# Mutating a minibinder against glycine cleavage system H protein

An arginine on a helix of the target offers a binder two things at once: a positively charged tip to pair with and a long stem to lie against. It belongs to the glycine cleavage system H protein from Hymenolepididae, at a site that also holds a methionine, a tyrosine, two acidic residues and a short loop.

Target sequence: MVCVRVISRFASYTRALPLLRVTNISTVQARFASDVRYTDEHVWVRRDGRIATVGITKTAADLYGDIMYLRLPNPGESFEKGDIIGNVESTKAASDICSPVSGKVESINQSLFANLRILNKTPESDGWLVKMELTSPKELNELMTEEEYKKYLKREQ

Starting minibinder, 66 residues: SLAYHRREFERLMAENPGDSMREIFLRGKAEVEARFGKDADEEFDAYYRVAHEIREEHPDIPAKPQ

All structures and binding changes here are computed, with nothing measured at the bench.

In the starting model, the binder's helix 2 meets target D66, M68 and T91. Its helix 3 runs from target R117 to Y69 and E89, and the loop that follows also touches target E89. Each round mutates the incumbent, the best design so far, beginning with this one.

## 1. D41P

Q: Estimate whether D41P improves, impairs or maintains binding.

A: It likely impairs binding severely. Binder D41, in helix 3, forms a salt bridge with target R117, whereas the proline variant cannot be placed reliably on the target. Proline removes both the negative charge and a backbone hydrogen-bond donor, so the cause could be the lost bridge, a disturbed helix or both. The starting design stays.

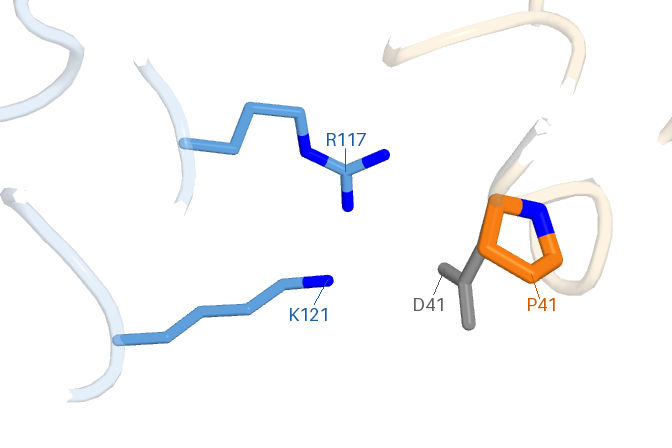
D41P is laid onto the earlier design's pose near target R117 and K121, with the old side chain gray, the new one orange and target residues blue. Dashes in these pictures mark polar contacts in a single prediction; the text counts only contacts that most of the models share.

## 2. Y48N and A63S

Q: Are Y48N and A63S expected to increase the binder's affinity for the target?

A: No; a decrease is expected. Binder Y48, in helix 3, lies against target D66 and R117 and hydrogen-bonds to D66, while binder A63 touches target E89 from the loop. The variant's position is uncertain. Asparagine is probably too short to span the gap that tyrosine fills, though the serine may also contribute. Neither mutation is kept.

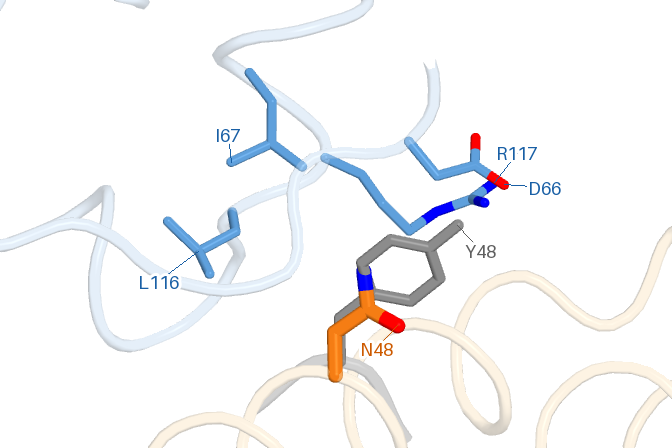
Y48N is shown with target D66, I67, L116 and R117.

## 3. D41E and R55E

Q: True or false: D41E with R55E strengthens predicted binding.

A: False; it becomes far weaker in the model. Binder D41 and R55 form salt bridges toward opposite ends of helix 3, with target R117 and E89 respectively. No dependable arrangement emerges for the variant. D41E keeps its charge but lengthens the side chain, while R55E would set an acid against an acid. The reversal is the likelier cause, although it is not tested alone. Both are dropped.

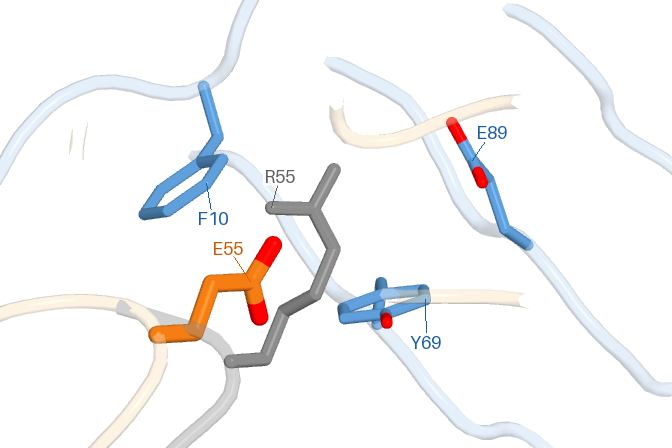
R55E is shown with target F10, Y69 and E89.

## 4. M21F and A63V

Q: Does binding survive M21F and A63V intact?

A: Yes, and it is predicted to improve. In binder helix 2, M21 only grazes target M68, whereas F21 packs against it. In the binder loop, V63 keeps alanine's contact with target E89. Aromatic rings sit well against methionine, and valine offers a little more nonpolar surface, so either may help. This variant becomes the incumbent.

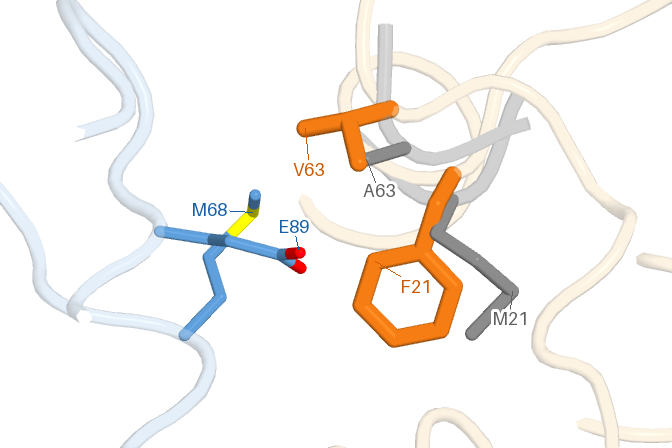
A63V and M21F are shown with target M68 and E89.

## 5. F25K and K64T

Q: Say F25K and K64T go into the binder. Gain, loss or no real change in binding?

A: A large predicted loss. Binder F25, in helix 2, rests on target D66, M68 and T91, and binder loop residue K64 rests on target A93. The variant has no convincing fit. A charged lysine is plausibly a poor substitute for a ring against methionine, but the threonine's share is unknown. The incumbent stands.

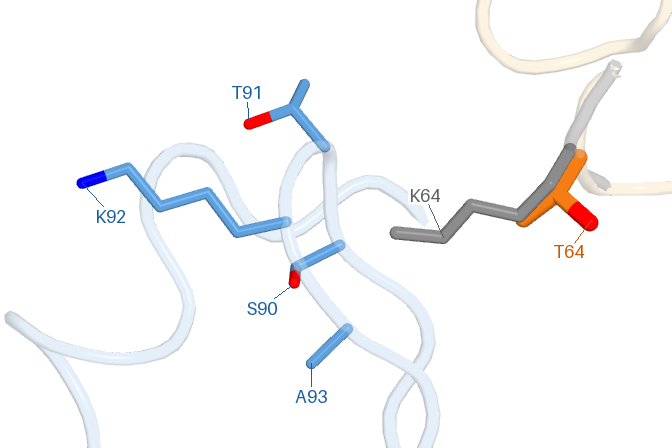
K64T is laid onto the earlier design's pose beside target S90, T91, K92 and A93.

## 6. F21Y and R55P

Q: Relative to the incumbent, would F21Y and R55P be expected to raise or lower binding?

A: Lower it, most likely by a lot. Binder F21 contacts target M68, while binder R55 lies along target Y69 and pairs with E89. The variant's contacts cannot be assigned with confidence. Tyrosine adds only a hydroxyl, whereas proline removes a salt bridge and may kink helix 3, making it the stronger suspect. Neither is carried forward.

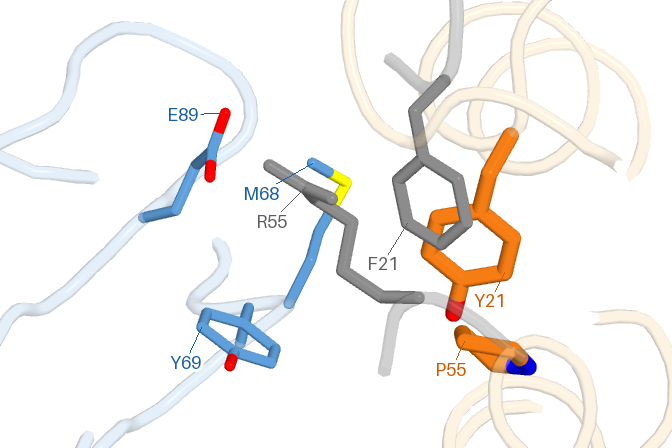
R55P and F21Y are shown with target M68, Y69 and E89.

## 7. F25H

Q: Is F25H likely to improve, impair or maintain binding?

A: It likely impairs it. Binder F25 reaches target D66, M68 and T91, but H25 retains only M68. Because this mutation comes alone, it suggests that a flat ring is not enough here: the larger, less polar phenyl group seems to cover this patch better. F25 stays.

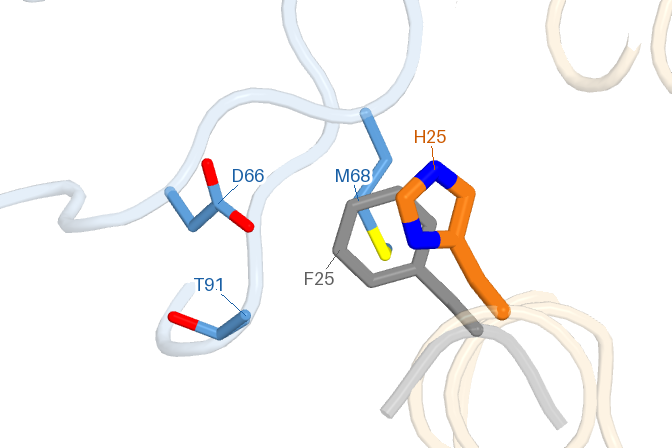
F25H is shown with target D66, M68 and T91.

## 8. F25L and A51D

Q: Should F25L with A51D be expected to increase affinity?

A: No; a steep decrease is expected. Binder F25 covers the patch around target M68, which binder A51 just brushes from helix 3. The variant finds no clear place on the target. Leucine lacks the ring's broad face, and aspartate would bring a charge near a nonpolar side chain; either could be costly. Both are discarded.

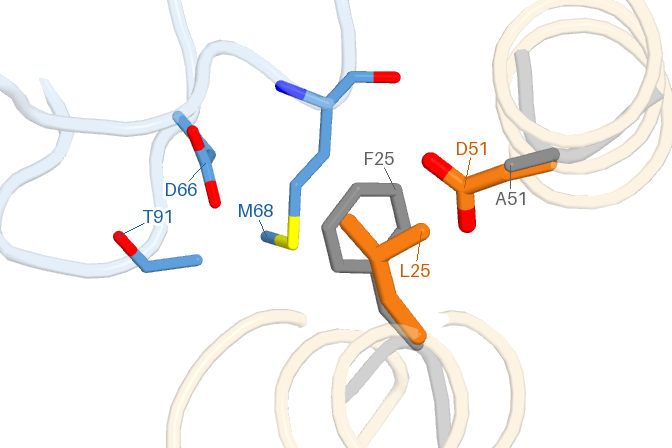
F25L and A51D are laid onto the earlier design's pose near target D66, M68 and T91.

## 9. F25M and R55P

Q: True or false: F25M with R55P tightens modelled binding.

A: False; modelled binding is much weaker. The mutations remove the binder's ring over target D66, M68 and T91 and its salt bridge to target E89, and the resulting complex is uncertain. R55P also accompanies the large loss in round 6, so this result says little about methionine at position 25. The incumbent is unchanged.

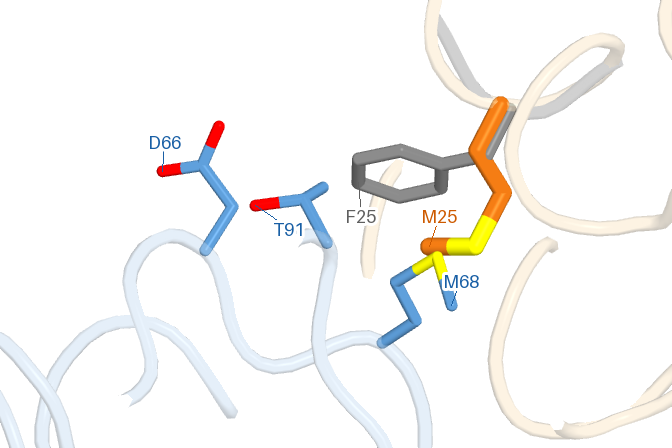
F25M is laid onto the earlier design's pose near target D66, M68 and T91.

## 10. F44Y and A51L

Q: Does binding come through F44Y and A51L intact?

A: No, it is predicted to weaken sharply. In binder helix 3, F44 leans on target R117 and A51 sits at the edge of target M68. The variant yields no trustworthy placement, so contacts cannot settle the cause. Both mutations add bulk, which makes crowding one possibility. Neither is retained.

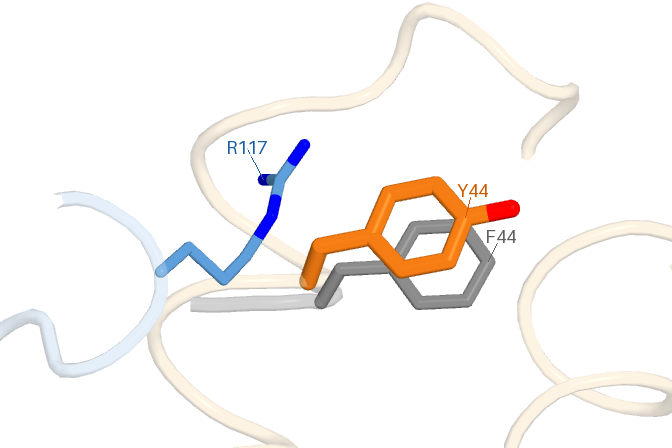
F44Y is shown with target R117.

## 11. R22S and F44I

Q: Suppose the binder takes on R22S and F44I. Gain, loss or no real change?

A: A predicted gain. Binder R22, in helix 2, contacts target M68 and T91 and hydrogen-bonds to the T91 backbone; S22 keeps only the M68 contact. Binder I44 lies against target R117 as F44 does, and binder D41 gains a backbone hydrogen bond to that arginine. Smaller side chains may let the helices settle more favorably, though neither mutation can be credited alone. Both enter the incumbent.

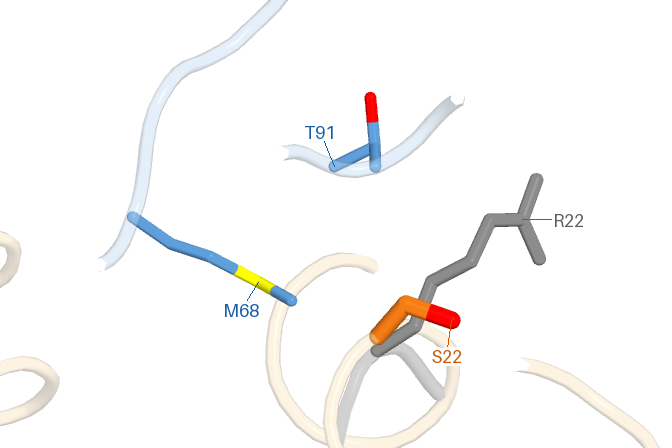
R22S is shown with target M68 and T91.

## 12. V63F

Q: Compared with the incumbent, is V63F expected to raise or lower binding?

A: Lower it, most likely by a wide margin. Binder V63 touches target E89, while F63 reaches target M68, E89, S90, A93 and A94. These added contacts do not explain the loss. The ring may force the binder loop into a poorer arrangement, so touching more of the target need not mean fitting it better. V63 remains.

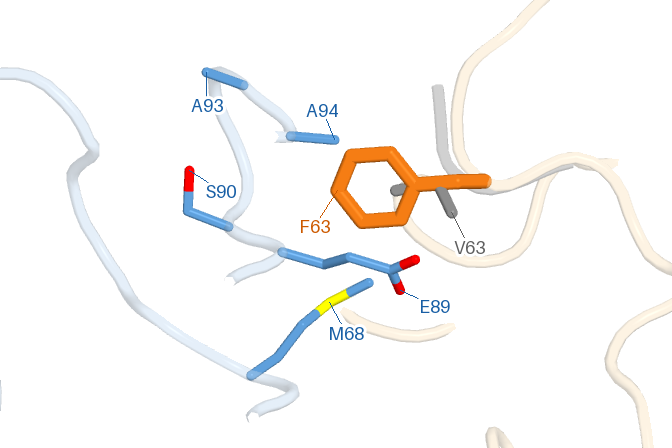
V63F is shown with target M68, E89, S90, A93 and A94.

## 13. E56K

Q: Estimate the effect of E56K: is binding improved, impaired or maintained?

A: Likely impaired. Binder E56, in helix 3, lies against target Y69 and hydrogen-bonds to it. K56 preserves the packing but loses the bond. A carboxylate can accept a hydrogen bond from tyrosine's hydroxyl and a charged lysine cannot, which may account for the decline. The incumbent keeps E56.

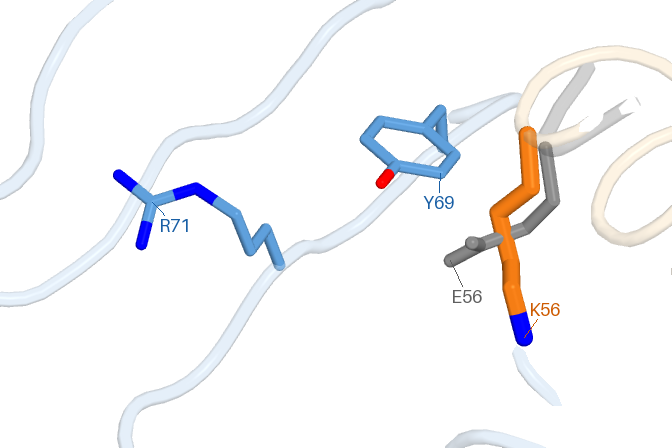
E56K is shown with target Y69 and R71.

## 14. S22R and I44R

Q: Is higher affinity expected from S22R with I44R?

A: No; much lower affinity is expected. Binder S22 contacts target M68 and binder I44 contacts target R117, but the variant has no well-defined bound position. Earlier incumbents accommodate arginine at 22, so suspicion falls mainly on I44R, which would put a positive charge beside the target's arginine. The pair is set aside.

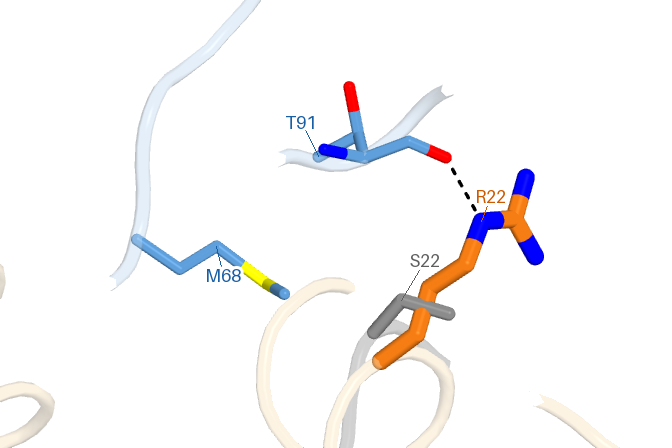
S22R is shown with target M68 and T91.

## 15. K29E and D45W

Q: True or false: K29E and D45W together strengthen computed binding.

A: False; computed binding falls greatly. Binder K29, in helix 2, forms a salt bridge with target D66, whereas E29 brings like charges together. In helix 3, W45 trades the bridge from D45 to target R117 for packing and a hydrogen bond with target N115. Binder D41 and I44 also lose their hold on R117. The new contacts apparently cannot repay the disruption on both helices. The incumbent holds.

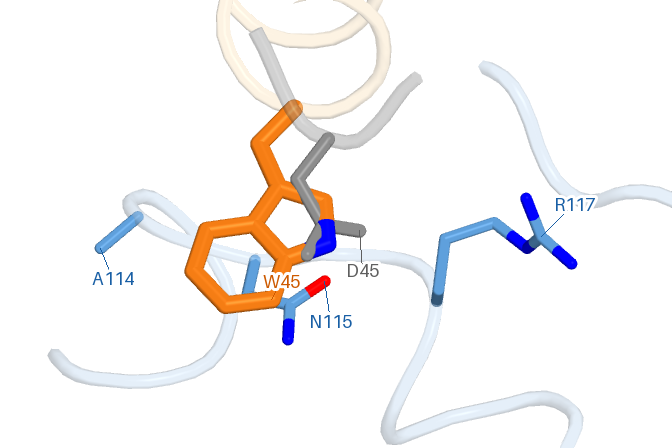
D45W is shown with target A114, N115 and R117.

## 16. D41Y and Y48D

Q: Is binding left intact by D41Y and Y48D?

A: No, a major weakening is predicted. Binder Y41 rests on target R117 but lacks aspartate's salt bridge and backbone hydrogen bond. Binder Y48 packs against that arginine, whereas D48 makes no lasting target contact, and binder I44 loses its contact too. Swapping the acid and the ring preserves net charge, so their placement seems to be what matters. Neither mutation is kept.

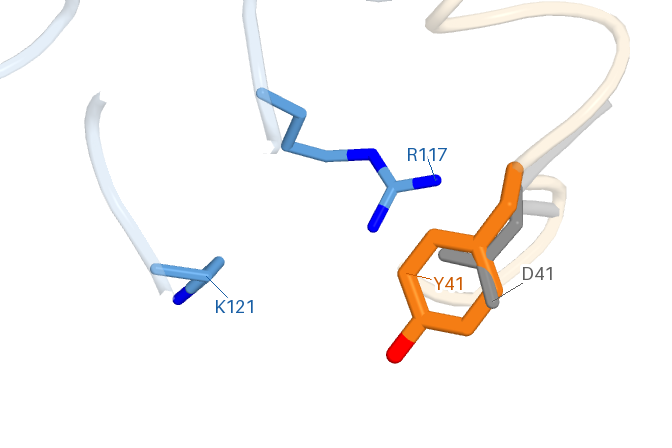
D41Y is shown with target R117 and K121.

## 17. R49W and V63M

Q: Say the binder carries R49W and V63M. Gain, loss or no real change?

A: A heavy loss, by prediction. In binder helix 3, R49 only skims target F113 and A114, while W49 packs against both. Binder M63 adds target M68 to valine's E89 contact, but binder S22 loses M68. As in round 12, a larger residue at 63 may disturb the fit, though tryptophan could share responsibility. Both are dropped.

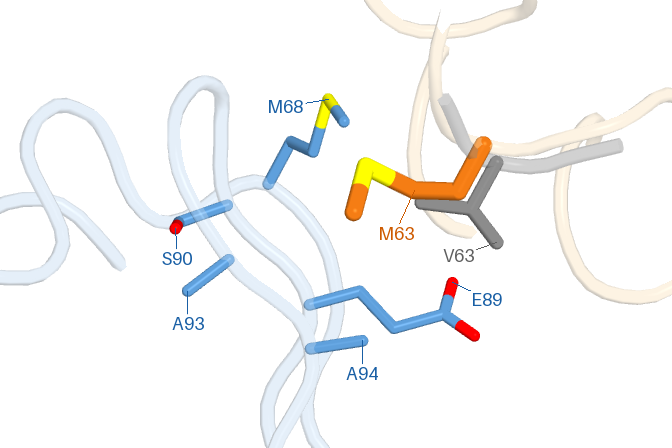
V63M is shown with target M68, E89, S90, A93 and A94.

## 18. K64N

Q: Relative to the incumbent, would K64N be expected to raise or lower binding?

A: Raise it, most likely. In the incumbent's loop, K64 makes only glancing contact with target K92 and A93. N64 hydrogen-bonds to the backbone of target S90 and T91 and rests on A93, while binder S22 gains contact with target T91. Asparagine's short amide can both donate and accept hydrogen bonds, which seems well matched to the exposed backbone here. K64N joins the incumbent.

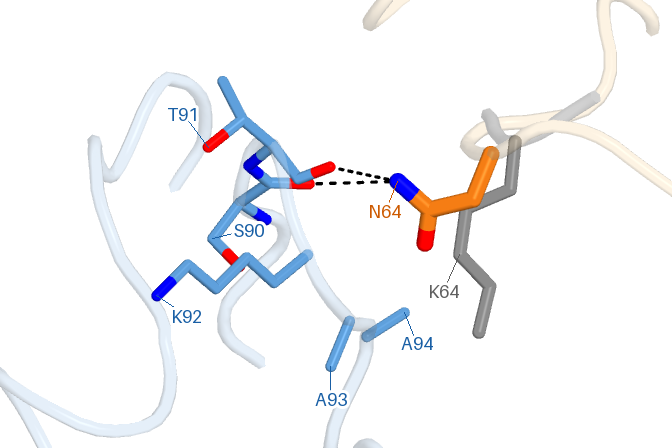
K64N is shown with target S90, T91, K92, A93 and A94.

## 19. D41P and I44L

Q: Estimate whether D41P with I44L improves, impairs or maintains binding.

A: It likely impairs binding greatly. Binder D41 holds target R117 through a salt bridge and a backbone hydrogen bond, with binder I44 packed alongside. How the variant would sit is unresolved. D41P alone gives a large predicted loss in round 1, so it probably suffices here, leaving leucine's effect unknown. The incumbent stays.

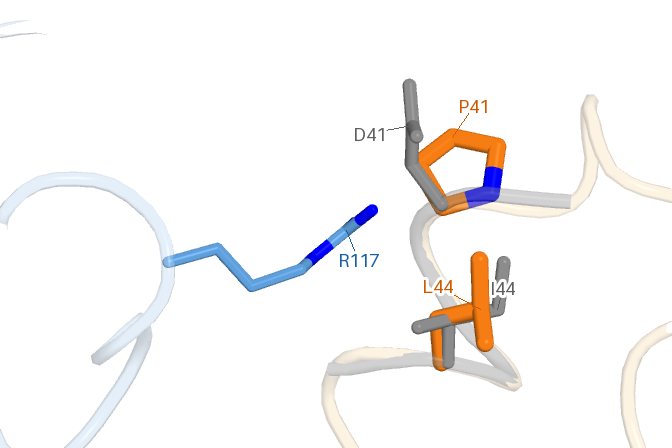
D41P and I44L are laid onto the earlier design's pose beside target R117.

## The final design and what the target wants

The best design is the incumbent from round 18, carrying M21F, R22S, F44I, A63V and K64N. Its interface is modelled with confidence, and its predicted binding is far better than that of the start.

Final sequence: SLAYHRREFERLMAENPGDSFSEIFLRGKAEVEARFGKDADEEIDAYYRVAHEIREEHPDIPVNPQ

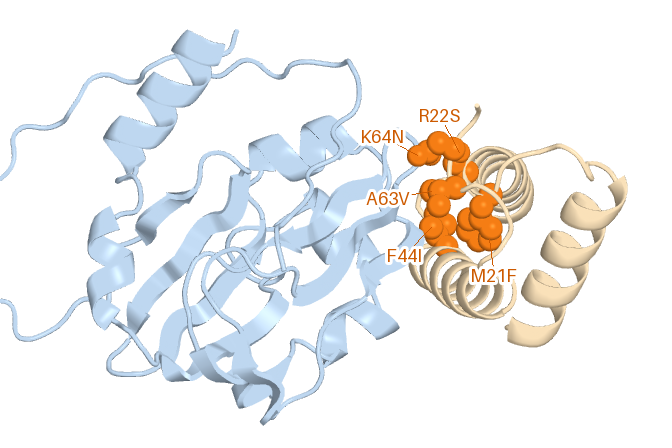
The whole final complex is shown with the target pale blue, the binder pale orange and the side chains that differ from the start as orange spheres.

Around target R117, the predictions favor aspartates at binder positions 41 and 45 to pair with the charge, and I44 and Y48 to supply packing. Over target M68 and T91, they favor a largely nonpolar face on helix 2, made of F21, F25 and the unmutated L26, with a small serine at 22. Phenylalanine at 25 is directly preferred to histidine.

Elsewhere, the favored design matches binder K29 to target D66 and binder R55 to target E89, and keeps binder E56 beside target Y69. Binder H52, never varied, contacts target Y69, F113 and the L70 backbone, while binder R49 bonds to the backbone of target A114. In the binder loop, the predictions favor a compact valine at 63 and an asparagine at 64 that reaches the target's backbone.

They argue against proline in helix 3, like charges facing the target's charged residues, and bulky side chains at 63. Enlarging binder A51 also looks risky, although that warning, like the one on like charges, rests on paired mutations.